# Editing a nanobody against Devosia NrdH-redoxin

The surface this nanobody covers on NrdH-redoxin from Devosia is made mostly of loops, with parts of helices alongside. It offers nonpolar side chains, polar groups, charges of both signs and exposed backbone.

Target sequence: MQTSSSTTIEIYTTPTCPDCRQLKAWFDQLGIPFEEHDLARPGVAEQAKARTGVRVAPITVVGTKVYYGTHDTQRARLRQDWPGLFGSGR

Starting nanobody: QVQLVESGGGLVQAGGSLRLSCAASERIDSFDFMGWFRQAPGKEREFVAAIIWDVGLTDYADSVKGRFTISRDNNKNTISLQMNSLKPEDTAVYYCAAETGLYSLSGAGDIRHWGQGTQVTVSS

Predicted complex (target, then binder):
Amino acid sequence: MQTSSSTTIEIYTTPTCPDCRQLKAWFDQLGIPFEEHDLARPGVAEQAKARTGVRVAPITVVGTKVYYGTHDTQRARLRQDWPGLFGSGR
Amino acid sequence: QVQLVESGGGLVQAGGSLRLSCAASERIDSFDFMGWFRQAPGKEREFVAAIIWDVGLTDYADSVKGRFTISRDNNKNTISLQMNSLKPEDTAVYYCAAETGLYSLSGAGDIRHWGQGTQVTVSS
Repeated sequence: MQTSSSTTIEIYTTPTCPDCRQLKAWFDQLGIPFEEHDLARPGVAEQAKARTGVRVAPITVVGTKVYYGTHDTQRARLRQDWPGLFGSGR
Repeated sequence: QVQLVESGGGLVQAGGSLRLSCAASERIDSFDFMGWFRQAPGKEREFVAAIIWDVGLTDYADSVKGRFTISRDNNKNTISLQMNSLKPEDTAVYYCAAETGLYSLSGAGDIRHWGQGTQVTVSS
């Protein structure tokens, strides 16, 4: 798998995660491509914990930075850290 | 089997405060997630607040941010929810939840360990 972006965006989710659905919808609304990792698949939760320190969805990884918490908390931090990518407003 | 027991519910006037507690049968820092959900009649169980131990994160549903505070007391092996500036729309059964397996922060469907619930009623 390849990306042409210099910044990769990944999200760890579960099938029933409301915040995950809202984050993905937000990425889609902004036209931002991302890779999704399903924590329900074997080994993924362990990989997420080893990589990020947590296995509580949603977990967003942008480059080397990791974001946790509700979709609102993550959106606020993502906009603050990456305004060129996520925008600073509407 | 994990046992969770809520206490502290009751009837309170709008603008008032309540403090809920949840006692766990296992060490509270052995879970990846502990938190509070609530369910009003005719509605789905919704996320209120959580602690993610490994990163020290506490987080809240938007509807309660600034009014509710989740905390822990390792000596009593409990978590608590301080609820201030209560509104009639906060009326619900409040459930303590904990999880160590496959789970999401606000996903009630992923959670296997629940308390029996404590009723909070906020009168106008």

Numbering runs sequentially along each chain, without an antibody scheme. The binder's CDR3 loop reaches from the target's T14–D19 region across V56 and A57 to T70. CDR2 lies along target V54, Y68 and T70, and CDR1 faces target K49 and R55.

All structures and outcomes here come from a structure prediction model, and real binding may differ. Each variant is compared with the template, the best design up to that point. Edited residues always belong to the binder.

## Y103V

Y103, in CDR3, rests against target V56. What happens when its ring gives way to a small branched side chain?

The predicted effect is positive, and Y103V enters the template. V103 still touches V56 and adds a backbone hydrogen bond to target A57, while binder F33 now reaches V56 too. Valine favors an extended backbone, which may help the chains pair.

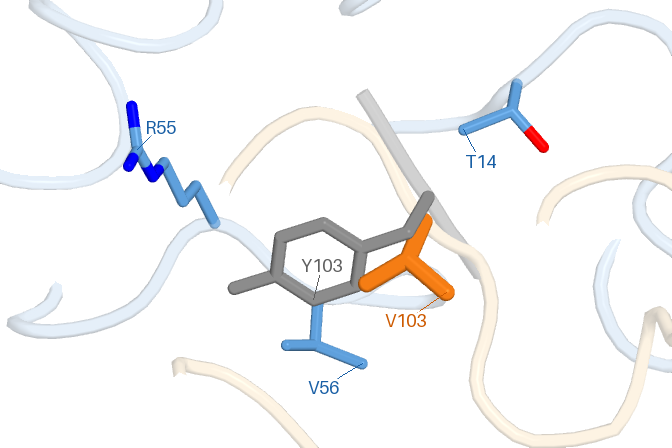
Y103V with target T14, R55 and V56; close-ups show the old side chain in gray, the new in orange and target residues in blue. These views use one predicted model apiece and draw its polar contacts as dashes; only those that persist from model to model count as bonds in the text.

## I52P

I52, in CDR2, lies against target V54 and V56. Can proline, also nonpolar, do the same job?

The variant ranks far worse, and no reliable binding pose emerges. Proline restricts the backbone and lacks an amide hydrogen, so it may distort CDR2 as well as shorten the side chain's reach.

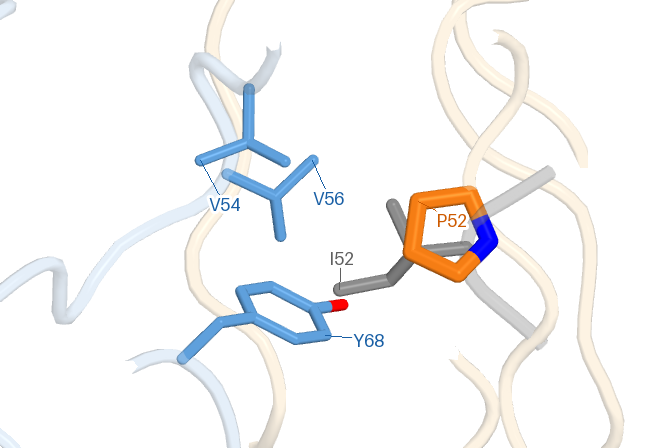
I52P with target V54, V56 and Y68.

## D59Y

D59, in CDR2, nestles against target T70 and T73, hydrogen bonding to both and to the T70 backbone. How does tyrosine fare here?

Predicted binding is greatly reduced, and the model cannot place the binder with confidence. A bulky ring with a distant hydroxyl probably cannot reproduce the carboxylate's close hydrogen bonds.

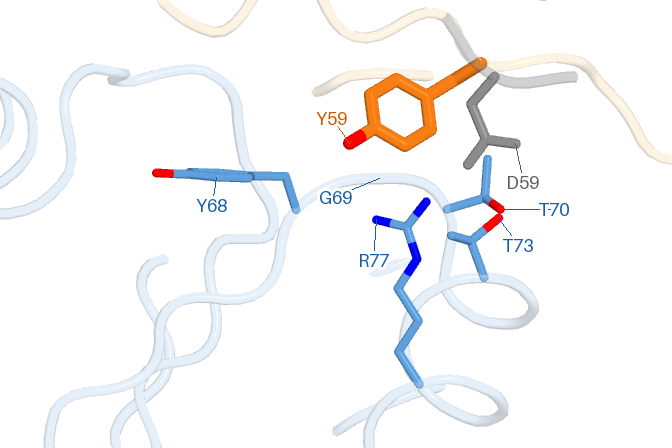
D59Y with target Y68, G69, T70, T73 and R77.

## G101V

G101, in CDR3, only grazes target R55. What does adding a side chain do?

The calculation disfavors it. V101 finds no consistent contact with the target. So little was touching that contacts hardly explain the result; the loop may need glycine's flexibility.

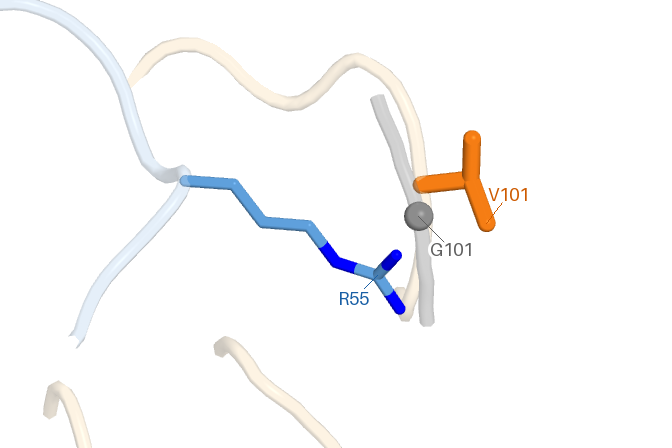
G101V with target R55.

## S106N

S106, in CDR3, hydrogen bonds to target D19. How does a longer polar side chain compare?

S106N is predicted to be deleterious, although N106 keeps the bond and also touches target P18. The contacts leave this unexplained, but a short hydroxyl may fit beside D19 better than an amide.

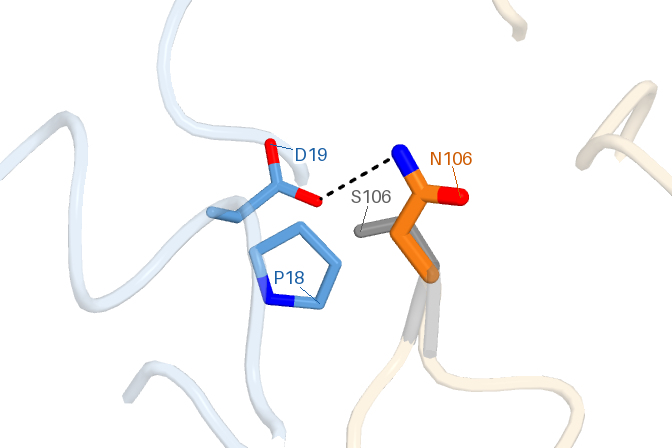
S106N with target P18 and D19.

## D59A+L105N

D59 bonds to target T70 and T73. L105, in CDR3, sits against target V56, G69 and T70 and pairs its backbone with A57. What follows from trimming one and making the other polar?

The pair ranks far worse and yields no trustworthy pose. Polar and nonpolar contacts around T70 are both at stake, so either edit could be responsible.

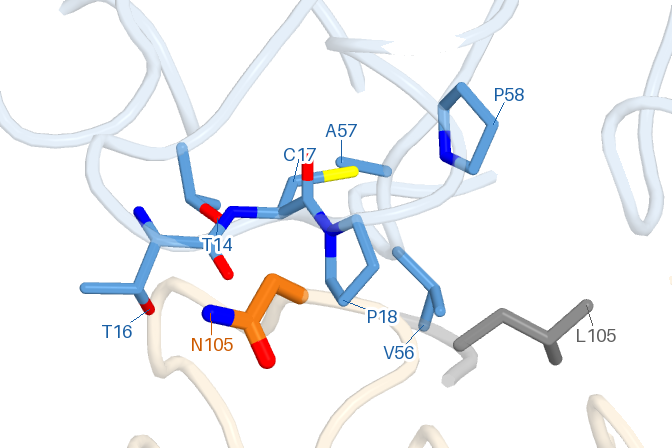
L105N, overlaid on the template's pose, with target T14, T16, C17, P18, V56, A57 and P58.

## L57N

L57, in CDR2, leans on target Y68. Will an amide of similar size serve?

Predicted binding is reduced. N57 still meets Y68, but a polar group is probably a poorer partner for the aromatic ring than leucine's hydrocarbon.

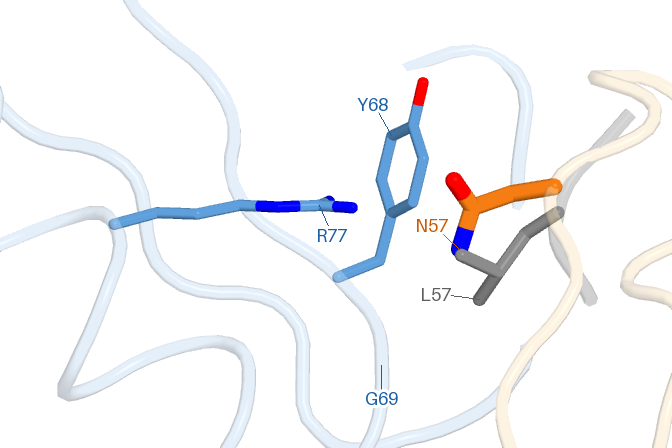
L57N with target Y68, G69 and R77.

## F33Y+S106T

F33, in CDR1, touches target V56, and S106 bonds to target D19. What comes of adding a hydroxyl to the first and a methyl to the second?

The calculation favors the pair, and both edits join the template. Y33 stays on V56, while T106 keeps its hydrogen bond and now also presses against D19. Binder framework residue F47 loses contact with target T70. A snugger fit at D19 may help, but neither edit can be credited alone.

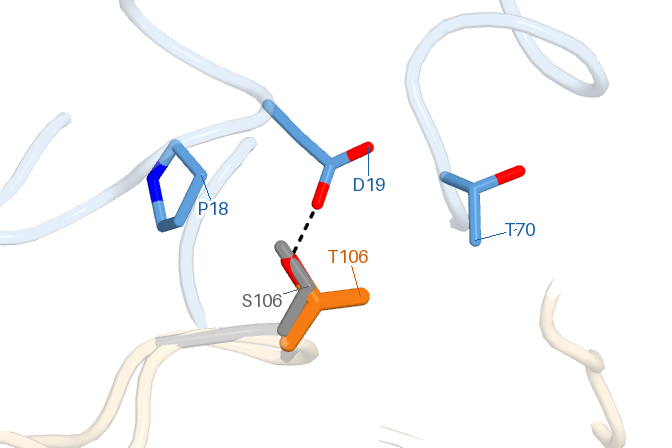
S106T with target P18, D19 and T70.

## D32W

D32, in CDR1, forms salt bridges with target K49 and R55 and lies against the arginine. Can a large aromatic ring take over?

The predicted effect is negative. W32 rests on R55, but the salt bridges disappear and binder V55 loses touch with target Y68. Packing apparently does not make up for the missing charge.

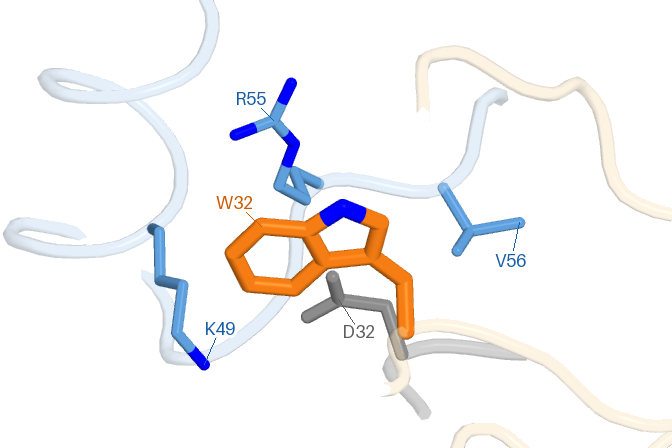
D32W with target K49, R55 and V56.

## G101Y+S104W

In CDR3, G101 brushes target R55 and S104 sits against target C17. How do aromatic rings fare at both?

Together they are predicted to be strongly deleterious, leaving the pose uncertain. The rings may crowd the target or reshape the loop, and their effects cannot be separated.

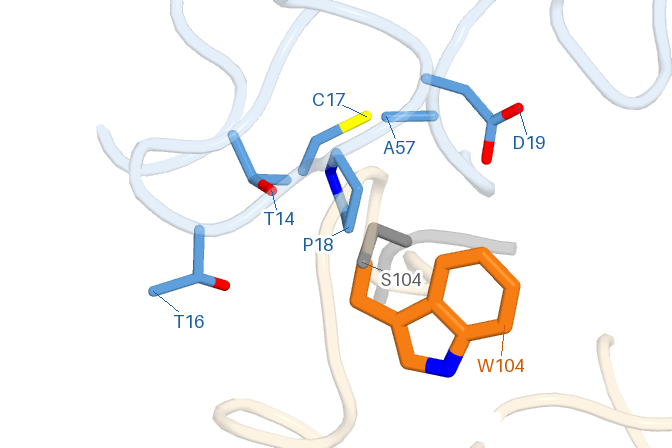
S104W, overlaid on the template's pose, with target T14, T16, C17, P18, D19 and A57.

## S104L

S104 touches target C17, a fairly nonpolar neighbor. What about leucine, with no other edit?

Predicted binding is sharply reduced, with no dependable pose. The space beside C17 seems too tight for leucine, which suggests that tryptophan was also too large.

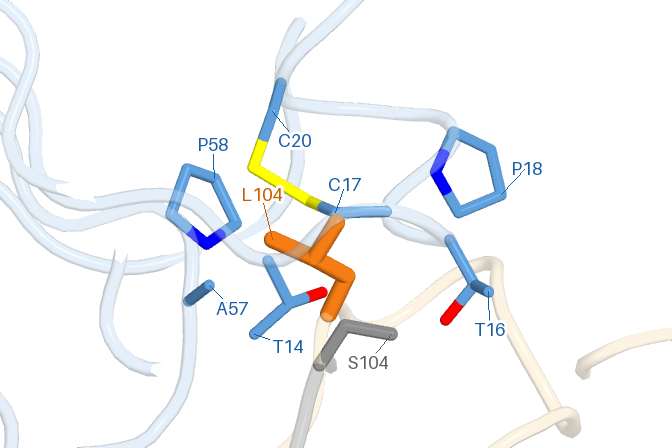
S104L, overlaid on the template's pose, with target T14, T16, C17, P18, C20, A57 and P58.

## D32F+V103I

D32 pairs with the charges of target K49 and R55, while V103 touches target V56 and bonds to the A57 backbone. What does more nonpolar bulk achieve?

This variant ranks far worse. F32 lies on R55 and V56 without salt bridges, and I103 keeps valine's contacts. The lost charge is a likely contributor, though isoleucine may add a cost of its own.

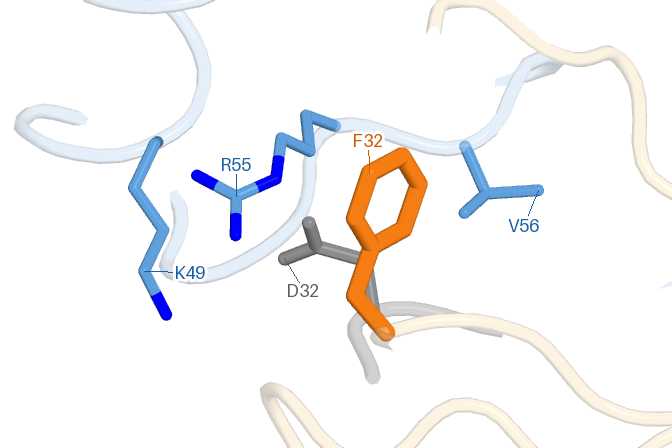
D32F with target K49, R55 and V56.

## T106N

T106 both touches target D19 and hydrogen bonds to it. How does asparagine compare in the present template?

It is disfavored by the calculation. N106 retains the bond but loses the packing. Asparagine has now trailed both serine and threonine, suggesting a preference for a compact hydroxyl side chain.

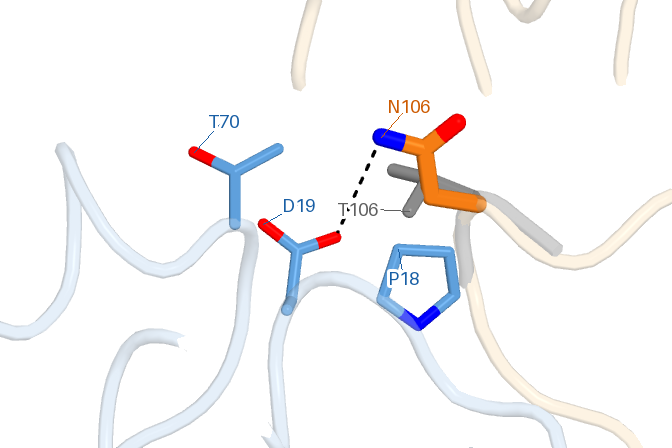
T106N with target P18, D19 and T70.

## L105N

L105 covers target V56, G69 and T70 and shares a backbone hydrogen bond with A57. What does asparagine do when D59 stays in place?

The predicted effect is strongly negative. The backbone bond survives, and binder T100 gains one to target R55, but the side-chain packing is gone. Leucine's nonpolar bulk appears essential, and its loss could by itself account for much of the D59A+L105N result.

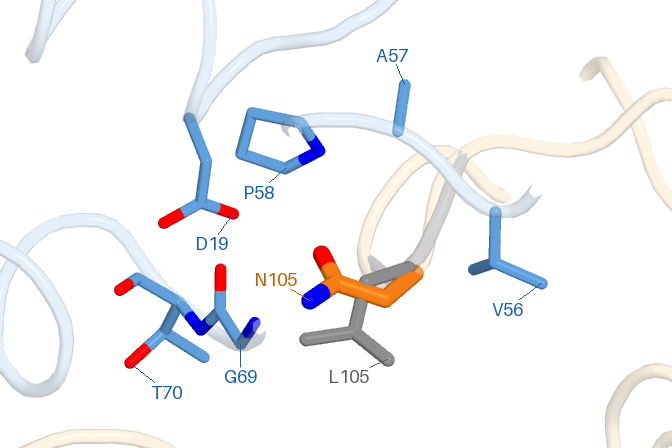
L105N with target D19, V56, A57, P58, G69 and T70.

## L102Y

L102, in CDR3, lies against target T14, L39 and A40. What does a longer, aromatic side chain do here?

Predicted binding is improved, so L102Y is carried forward. Y102 keeps those neighbors and extends to target A45, and binder V103 adds a backbone hydrogen bond with target R55. The ring probably covers this largely nonpolar patch more fully.

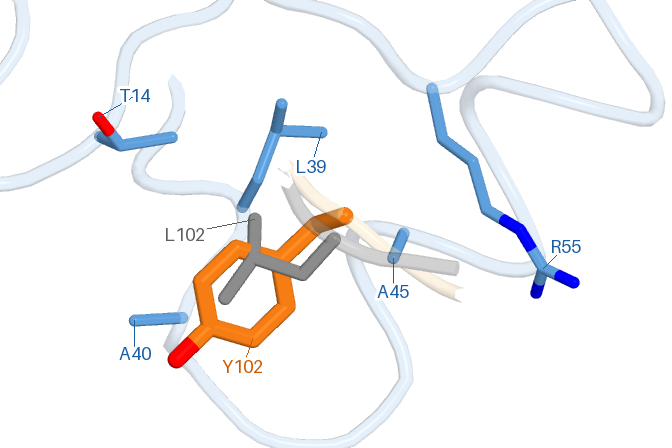
L102Y with target T14, L39, A40, A45 and R55.

## Y33I

Y33 rests on target V56. Can an aliphatic side chain stand in for the ring?

The variant ranks worse. I33 still touches V56, so the contacts offer no clear cause. A ring may fill this space better or support the neighboring binder loops.

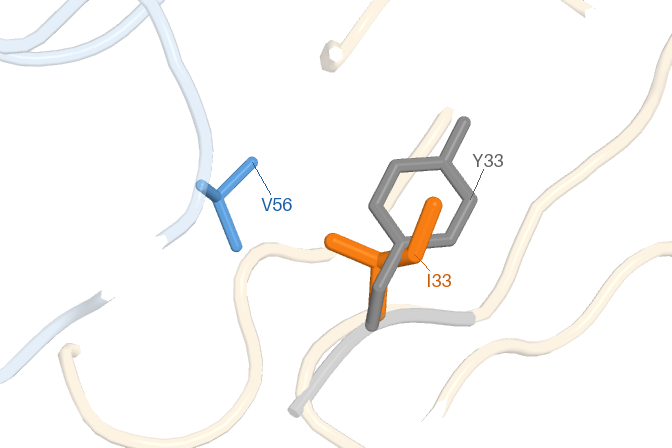
Y33I with target V56.

## D59R

D59 accepts hydrogen bonds from target T70 and T73. What happens with a long side chain of opposite charge?

D59R is predicted to be deleterious. R59 merely skims target Y68, G69, T70 and T73, the hydrogen bonds vanish, and binder Y102 slips off target A45. Arginine is a donor, and this site seems to need a short acceptor.

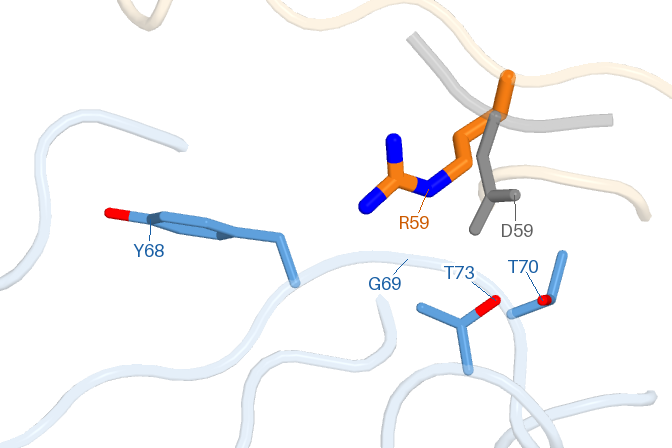
D59R with target Y68, G69, T70 and T73.

## D32S+S104T

D32 makes salt bridges with target K49 and R55, and S104 abuts target C17. How do small hydroxyl side chains fare at both positions?

The calculation strongly disfavors them. S32 has only glancing contact with target R55 and V56, while T104 stays on C17. Losing the salt bridges probably hurts, and the extra methyl may crowd C17, but their shares are unknown.

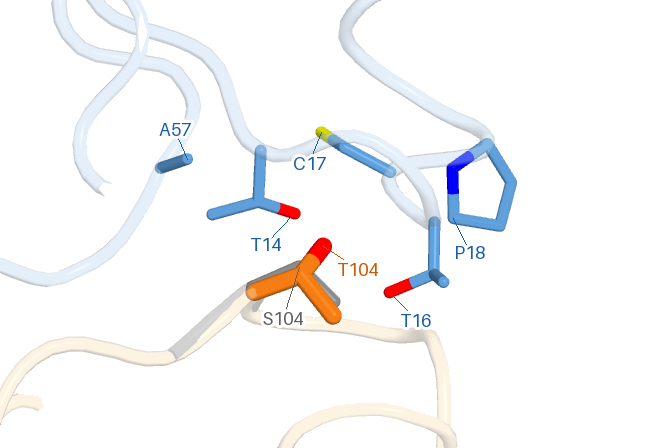
S104T with target T14, T16, C17, P18 and A57.

## Y33K+I52W

Y33 and I52 both touch target V56, and I52 also meets target V54. What results from a charge at one and a large ring at the other?

Predicted binding is greatly reduced, and the model settles on no convincing pose. Lysine may be ill suited to the nonpolar valines and tryptophan too bulky, though neither is tested alone.

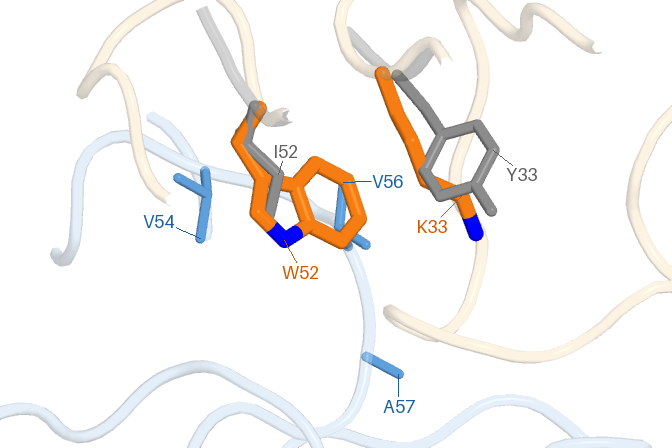
I52W and Y33K, overlaid on the template's pose, with target V54, V56 and A57.

## The final design

The best design overall carries F33Y+L102Y+Y103V+S106T. It ranks far better than the starting nanobody, and its interface is predicted with confidence.

Final sequence: QVQLVESGGGLVQAGGSLRLSCAASERIDSFDYMGWFRQAPGKEREFVAAIIWDVGLTDYADSVKGRFTISRDNNKNTISLQMNSLKPEDTAVYYCAAETGYVSLTGAGDIRHWGQGTQVTVSS

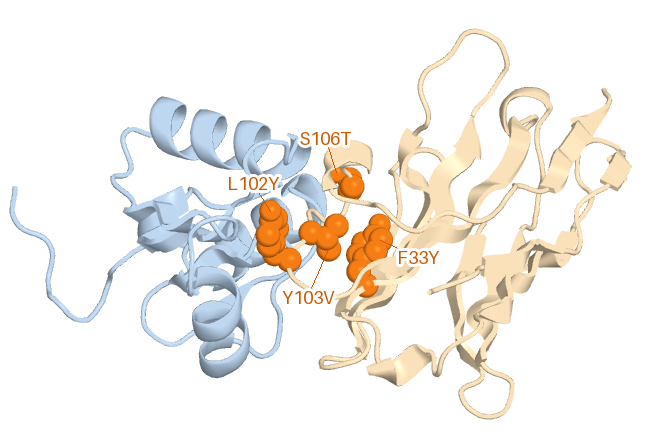
The whole final complex, with the target in pale blue, the binder in pale orange and side chains that differ from the start as orange spheres.

## What this target wants from a binder

The predictions favor a CDR3 that pairs its backbone with target R55 and A57, surrounded by well-fitted nonpolar side chains. Around target V56, that means valine at binder position 103, leucine at 105, an aromatic ring at 33 and isoleucine at 52. Leucine at 57 suits target Y68, and tyrosine at 102 suits the patch formed by target T14, L39, A40 and A45.

Among polar contacts, they favor aspartate at binder position 32 for target K49 and R55, aspartate at 59 for target T70 and T73, and a compact hydroxyl at 106 for target D19. Binder D54 also pairs with target K49, and binder D110 bonds to target T14 and T16, though neither is tested by an edit.

The calculations argue against enlarging binder G101 or S104, placing proline at 52, making 57 or 105 polar, or giving up the aspartates at 32 and 59. Added bulk is favored at 102, where there appears to be room, but a new contact alone does not guarantee better predicted binding.